Fitting a minibinder to the strand edge of a DIX domain

An exposed strand edge beside a greasy patch poses a double chemical problem. Backbone groups need hydrogen-bond partners to replace water, while the neighbouring hydrophobic side chains need a close-fitting cover. This site on a DIX domain-containing protein from Spirotrichea has both features, with an acidic loop nearby.

The target sequence: MSGSAFTLVFYYIPEDKDDLKIPNAYAIPKDVNEITLNDIESFFPFKEKFHFRFQFQHGDQVVWLDLNKKNVKVPQYKNKIIMKVSREVKKDLEKDLSSHSDHPDKATESLFNL

The starting minibinder, 82 residues long: QEEEEEEEEEEEEIEIKVSSLDLVELLLRQFVEAALERSSSFRFPITFKIRESGGGLVVKAKVRKGYAEILRAVSERIKALQ

Folding the sequences together gives this model.
Amino acid sequence: MSGSAFTLVFYYIPEDKDDLKIPNAYAIPKDVNEITLNDIESFFPFKEKFHFRFQFQHGDQVVWLDLNKKNVKVPQYKNKIIMKVSREVKKDLEKDLSSHSDHPDKATESLFNL
Amino acid sequence: QEEEEEEEEEEEEIEIKVSSLDLVELLLRQFVEAALERSSSFRFPITFKIRESGGGLVVKAKVRKGYAEILRAVSERIKALQ
């Protein structure tokens, strides 16, 4: 393998009307098994506050996991890190009302398997 | 560890047609590998947006100025794999 170890991390931001079927990506210069939540946040291309949830296979279901420790390694789904990234609203209450995004609401429906 | 004080924060938008998501991922990986080989100061905020268009996929990538030619070269190699 090359000496340049990096991981593509896939994400979508529902408030931006991203589609999980065709996610965004960025790169973290670490092995996928060493990436922590702190790395996710540190290398994320936007500096706002975000809430990150990670795609994870739990039994027969695919779920979105929250992590509450910055130094914990993030879960993978089919050897990829796939995230649902929510923008933190300025007011906690408005988050429930989906009032933060300037984008029209387009629910994500995606070709899940890559 | 990324201590490169370059004032050139301009990004170039490039659209690339690709036939599948697997090939999009390969494109992105080969781009990053090539970019790192040509420069020790690869800044990693690369954003990609992908949409369906014309029976295929269109990748819109924002890359630092000066790396666009690398992406175009990689895209030509990926096209040969379809």

All structures and binding outcomes here are computed predictions, with nothing measured.

At the start, the binder's first helix lies across the target's Phe6, Leu8, Phe10 and Ile22, while its second strand runs beside the target's Asn24 and Ala25. Each variant is made from the working design, the best so far, and compared with it. Edited residues always belong to the binder, and the residues they touch belong to the target.

The first variant puts tyrosine in place of Leu21, which rests on the target's Ile22, and asparagine in place of Ile50, which grazes Ile22 and Pro23. It outperforms the start in silico and becomes the working design. The binder shifts, bringing its Leu57 against Ile22. Tyr21 covers Ile22 and Pro23, both new residues hydrogen-bond to the Pro23 backbone, and Asn50 adds a backbone hydrogen bond with Asn24. Satisfying these polar groups probably helps, though the two edits cannot be separated.

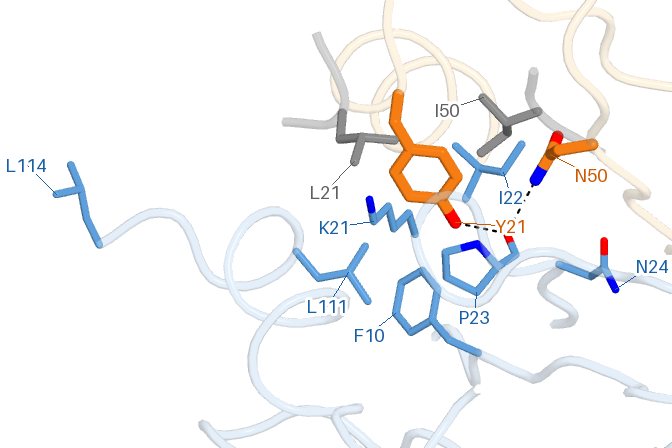
Tyrosine in place of Leu21 and asparagine in place of Ile50 near the target's Ile22, Pro23 and Asn24, with old side chains gray, new ones orange and target residues blue. Here and below, any dashes link polar atoms that lie close in one sampled model; a bond that most other predictions lack is treated as absent in the text.

Next comes tryptophan in place of Val32, a helix residue lying against the target's Phe6 and Ala27. The edit is predicted to destabilize the complex severely. Tryptophan touches the same pair, but the binder's Leu36 loses Phe6, suggesting that the large ring props the helix away.

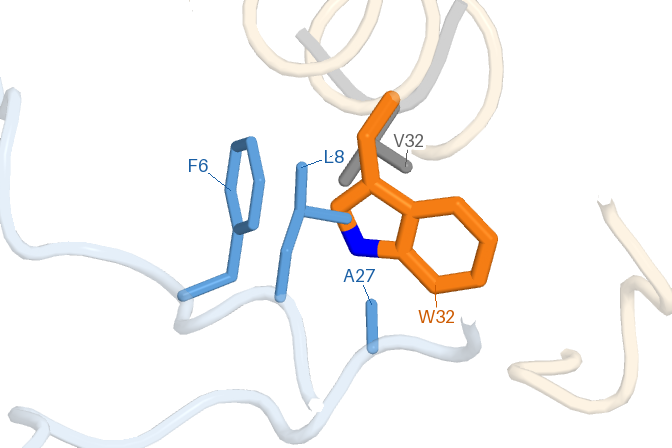
Tryptophan in place of Val32, beside the target's Phe6, Leu8 and Ala27.

Tryptophan in place of Tyr21, the partner of Ile22 and Pro23, comes with tyrosine in place of Thr47, which touches Phe46. Binding is about as likely as before, by the model, and neither edit is kept. Trp21 gains Phe10 but loses the hydrogen bond to Pro23, while Tyr47 adds Pro45. Extra packing may offset the missing bond.

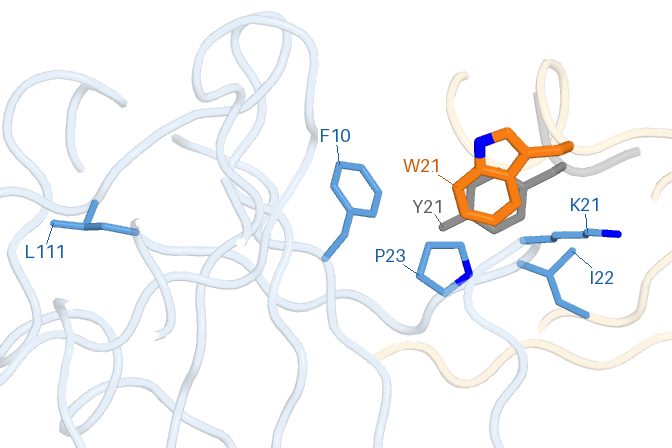
Tryptophan in place of Tyr21, near the target's Phe10, Ile22 and Pro23.

The binder's Glu25 leans on Phe10 and forms a salt bridge with Lys80, while its Arg43 touches the target's Phe43 and hydrogen-bonds to the Ser42 backbone. With aspartate in place of Glu25 and asparagine in place of Arg43, the variant underperforms in silico. Asp25 only brushes Leu8, Asn43 has no lasting contact, and the binder's Leu57 leaves Ile22. Both replacements seem too short to reach the old partners.

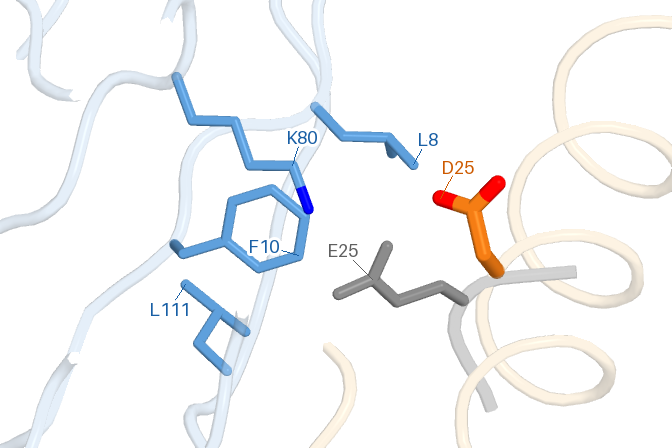
Aspartate in place of Glu25, with the target's Leu8, Phe10 and Lys80.

Another variant has phenylalanine in place of Glu25, the partner of Phe10 and Lys80, and methionine in place of Arg29, which lies on Leu8. It is less likely to bind, by the model. Phe25 meets Leu8, Phe10 and Leu114, and Met29 meets Phe6 and Leu8. The lost salt bridge or an awkward fit may outweigh this added hydrophobic contact.

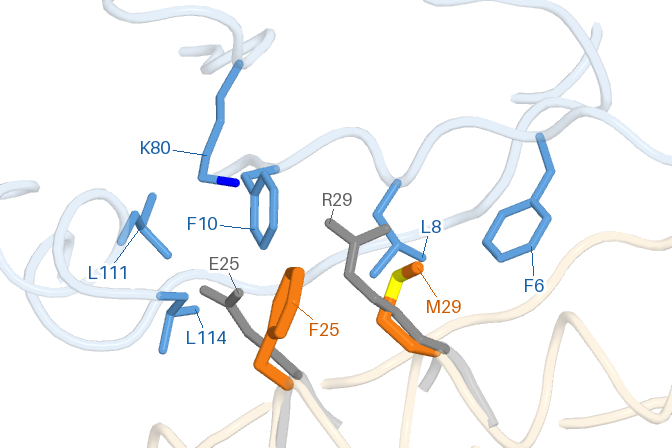
Phenylalanine in place of Glu25 and methionine in place of Arg29, near the target's Phe6, Leu8, Phe10 and Leu114.

Leucine in place of Glu25 is then combined with asparagine in place of Thr47, which touches Phe46, and arginine in place of Lys49, which touches Asn24 and pairs with Asp16 and Asp18. The trio is predicted to stabilize the complex and is carried forward. Leu25 settles against Phe10, Leu111 and Leu114, while Asn47 hydrogen-bonds to Tyr11 and touches Pro45. Arg49 keeps lysine's partners and adds Phe46. Any of these could supply the gain, but the Lys80 salt bridge appears dispensable.

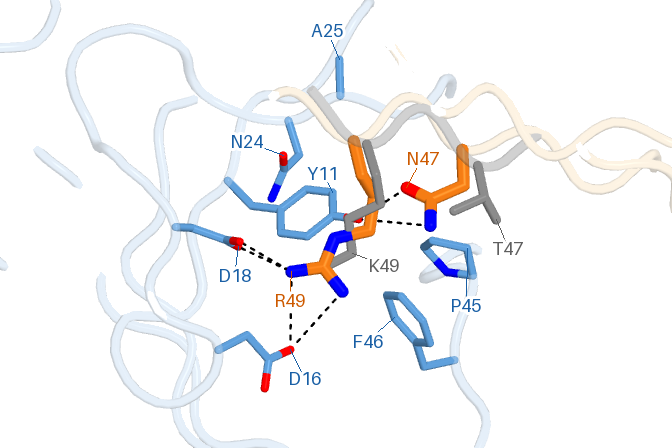
Arginine in place of Lys49 and asparagine in place of Thr47, near the target's Tyr11, Asp16, Asp18 and Phe46.

Isoleucine goes in place of Phe42, a loop residue with no regular partner. The variant performs about the same in silico and is set aside. Ile42 reaches the target's Phe6, a contact that apparently adds little.

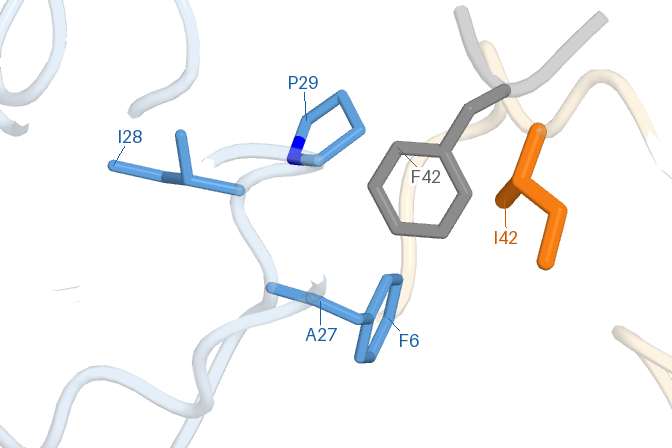
Isoleucine in place of Phe42, near the target's Phe6 and Pro29.

Valine in place of that same Phe42 accompanies leucine in place of Tyr21, which now contacts Ile22, Pro23 and Leu111. By the model, this pair makes binding less likely. Val42 finds no partner, and Leu21 holds only Leu111, with no hydrogen bond to Pro23. Losing the ring's hold on the target loop is the likelier cause.

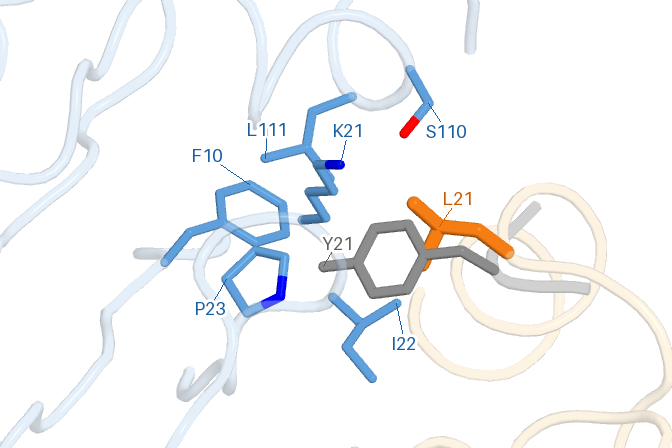
Leucine in place of Tyr21, with the target's Ile22, Pro23 and Leu111.

The next variant carries isoleucine in place of Leu36, which touches Phe6, proline in place of the unengaged Phe42, and phenylalanine in place of Asn47, the partner of Tyr11 and Pro45. It underperforms in silico. Ile36 keeps Phe6, Pro42 reaches Pro29, and Phe47 lies against Pro45 and Phe46. The hydrogen bond to Tyr11 is gone, which may cost more than the packing returns.

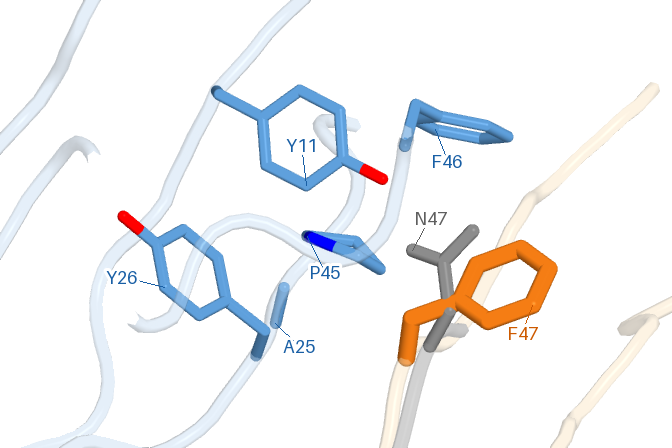
Phenylalanine in place of Asn47, beside the target's Tyr11, Pro45 and Phe46.

Proline in place of Asn47 alters that same partner of Tyr11, alongside phenylalanine in place of Arg29 and lysine in place of Glu33, both currently without firm contacts. Together they are predicted to destabilize the complex. Pro47 touches Pro45 and Phe46, Phe29 meets Phe6, and Lys33 skims it. The binder shifts, and its Tyr21 and Leu25 both lose Leu111. Proline cannot replace the Tyr11 bond and generally suits strands poorly, so it is a plausible contributor.

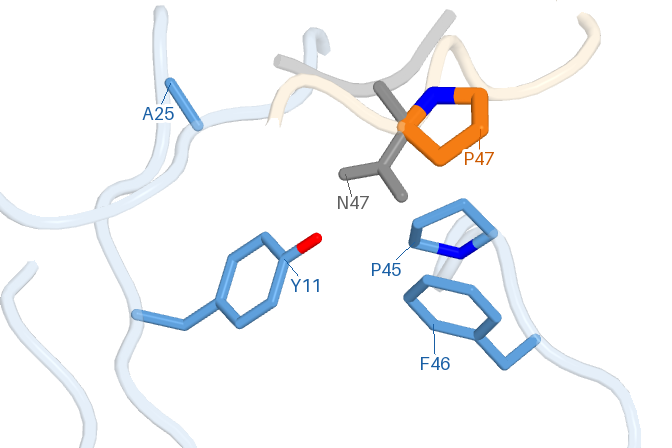
Proline in place of Asn47, near the target's Tyr11, Pro45 and Phe46.

On the binder's third strand, isoleucine goes in place of Leu57, which rests on the target's Ile22. This variant is more likely to bind, by the model, and becomes the working design. Ile57 touches the same residue, so the contacts do not explain the gain. The preference of beta-branched side chains for strands might.

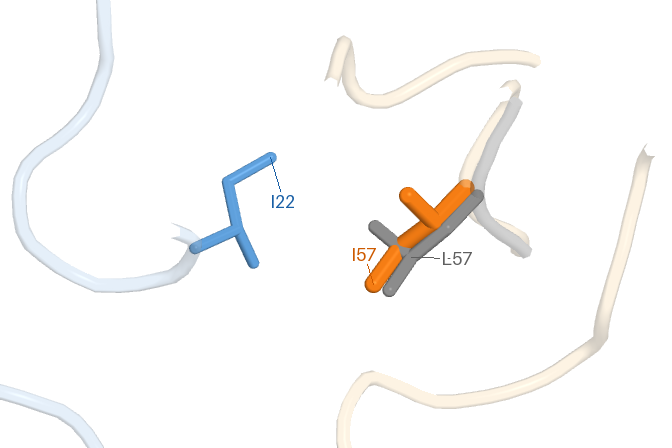
Isoleucine in place of Leu57, beside the target's Ile22.

Methionine in place of Leu28, which touches Leu8, is paired with glutamine in place of Arg49, which contacts Asp16, Asp18, Asn24 and Phe46. The variant outperforms the working design in silico, and both edits stay. Met28 spans Leu8 and Ala25, while Gln49 keeps only Asn24, giving up both salt bridges. Elsewhere, the binder's Val32 gains Ala27, its Glu33 gains Phe6 and its Arg51 gains Asp18. A better-seated helix, with Arg51 attending to the acidic loop, may more than repay the loss.

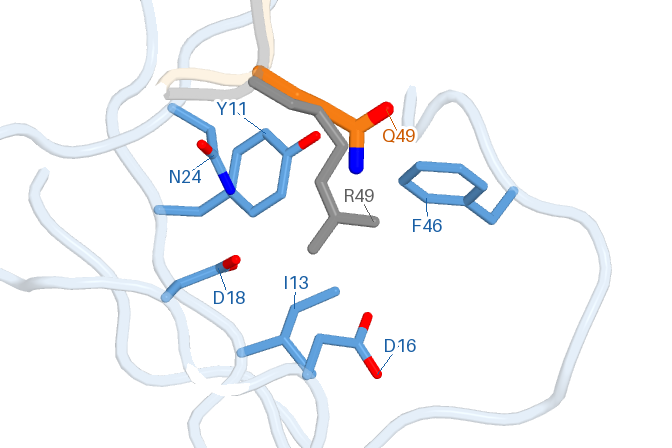
Glutamine in place of Arg49, near the target's Asp16, Asp18 and Asn24.

Next are tryptophan in place of Arg29, which grazes Phe6 and Leu8, isoleucine in place of Phe48, whose backbone hydrogen-bonds to that of Ala25, and phenylalanine in place of Ile57, on Ile22. Binding becomes far less likely, by the model. Trp29 sits more fully on its two neighbours and the other new residues keep the old contacts, though the binder's Glu52 loses Ile22. These small changes do not account for so large a drop.

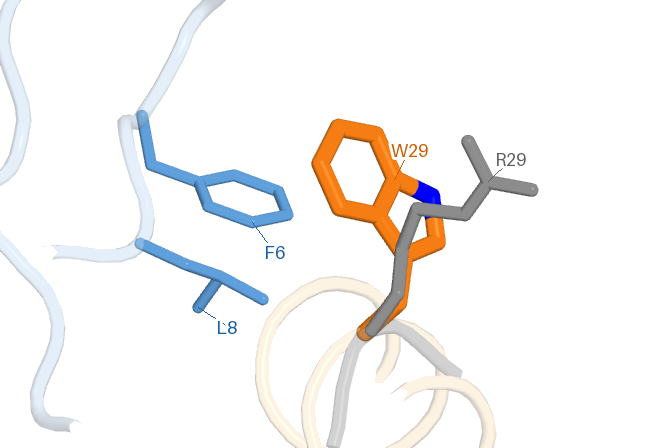
Tryptophan in place of Arg29, with the target's Phe6 and Leu8.

Isoleucine in place of Phe48, the backbone partner of Ala25, is then tried alone. It underperforms in silico, though less severely than the triple edit. The backbone bond survives, but the binder's Val32 and Arg51 lose their packing against Ala27 and Asp18, respectively. The phenyl ring may help hold the binder's helix and strand in position.

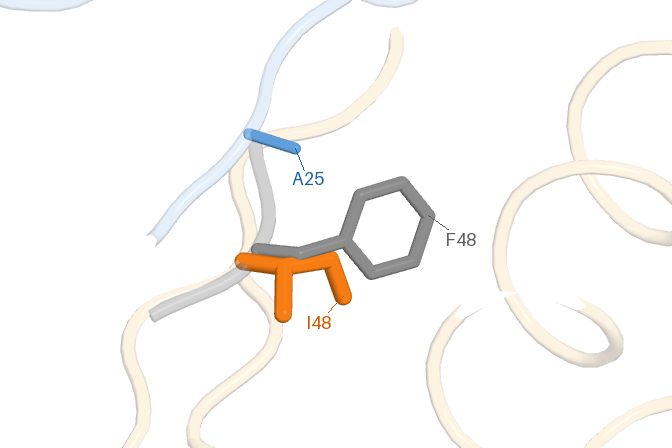
Isoleucine in place of Phe48, beside the target's Ala25.

Serine goes in place of Phe44, a loop residue that by now has no consistent target contact. Predicted stability is essentially unchanged, and the edit is not kept. Ser44 is equally unengaged. The binder's Ile46 gains a backbone hydrogen bond with Ala27 while its Arg51 loosens from the acidic loop, changes that may cancel.

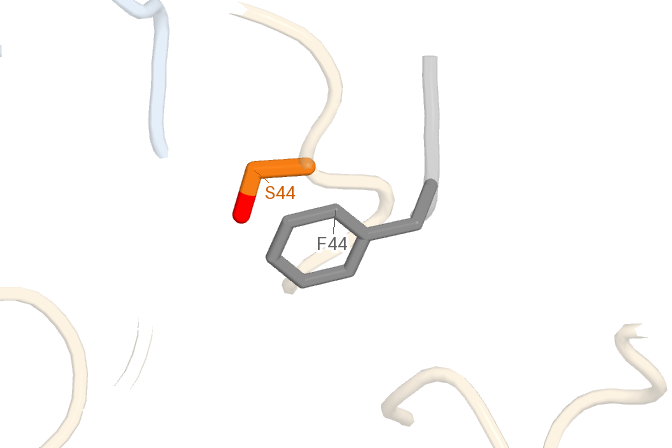
Serine in place of Phe44, with no target residue near enough to draw.

Methionine in place of Leu25, which lies on Phe10 and Leu114, comes with serine in place of Glu52, which touches Ile22 and sits near the like-charged Asp19. The variant ties with the working design in silico and is left behind. Met25 keeps only Phe10, and Ser52 just brushes Asp19 and Ile22. Relief of charge repulsion may balance the lost packing.

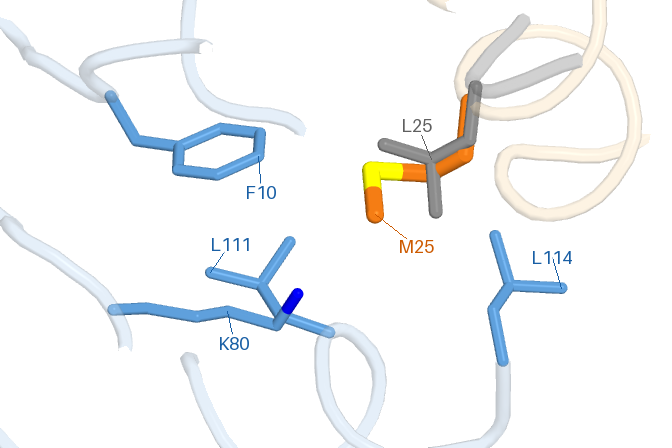
Methionine in place of Leu25, near the target's Phe10 and Leu114.

Leucine in place of Phe48 and histidine in place of Gln49 change the residues facing Ala25 and Asn24. They are predicted to destabilize the complex greatly. Both old contacts persist and His49 hydrogen-bonds to Asp18, but the binder's Arg51 loses its salt bridge to Asp18 and its hydrogen bond to the Asp16 backbone. Histidine may displace the arginine, compounding the loss of the phenyl ring.

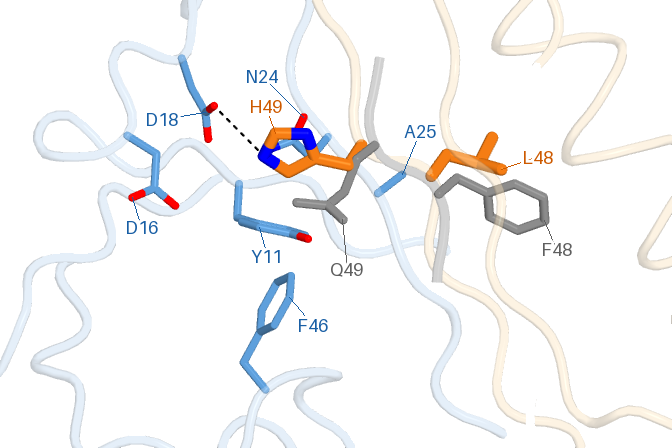
Histidine in place of Gln49 and leucine in place of Phe48, near the target's Asp18, Asn24 and Ala25.

Valine in place of Tyr21, tryptophan in place of Val32 and serine in place of Arg51 alter the contacts around the target's Pro23, Phe6 and Asp18, respectively. The variant underperforms by a wide margin in silico. Val21 touches only Ser110, Trp32 keeps Phe6 and Ala27, and Ser51 merely grazes Ile22. Trp32 was already costly alone, and releasing the target loop probably adds to the damage.

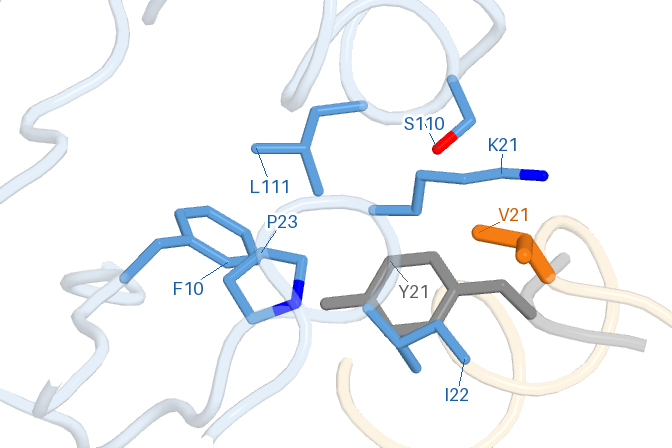
Valine in place of Tyr21, with the target's Ile22, Pro23 and Ser110.

The best design overall therefore carries Tyr21, Leu25, Met28, Asn47, Gln49, Asn50 and Ile57. By the model, it is far more likely to bind than the start, and its interface is predicted with confidence.

Its sequence: QEEEEEEEEEEEEIEIKVSSYDLVLLLMRQFVEAALERSSSFRFPINFQNRESGGGIVVKAKVRKGYAEILRAVSERIKALQ

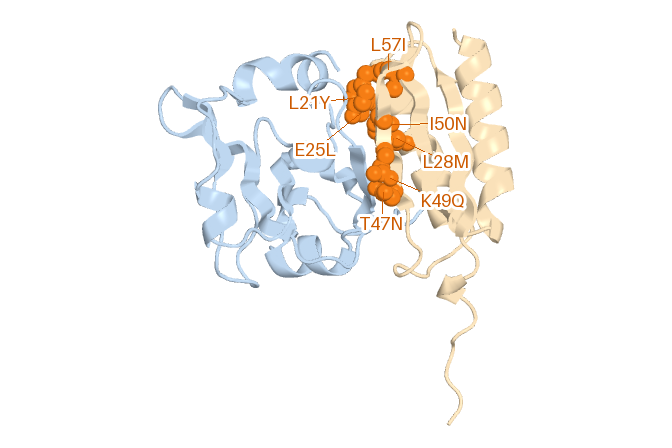
The final complex, with the target pale blue, the binder pale orange and side chains that differ from the start as orange spheres.

Along the binder's helix, the predictions favor an aromatic ring at position 21 over the target's Ile22 and Pro23, medium-sized hydrophobic side chains at 25 and 28 against Phe10 and Leu8, and a compact valine at 32 that shares Phe6 with the binder's Leu36. Along the second strand, they favor phenylalanine at 48, paired through its backbone with Ala25, among polar neighbours: asparagine at 47 for Tyr11, glutamine at 49 against Asn24, asparagine at 50 for the Pro23 backbone, and arginine at 51 for the acidic loop. Isoleucine is preferred to leucine at 57, against Ile22. Of these preferences, only those at 32, 48 and 57 rest on single edits.

Binder loop positions 42 and 44 look more forgiving. The predictions argue against tryptophan at 32, aliphatic replacements for the rings at 21 and 48, and trading the hydrogen bond to the target's Tyr11 for more hydrophobic contact.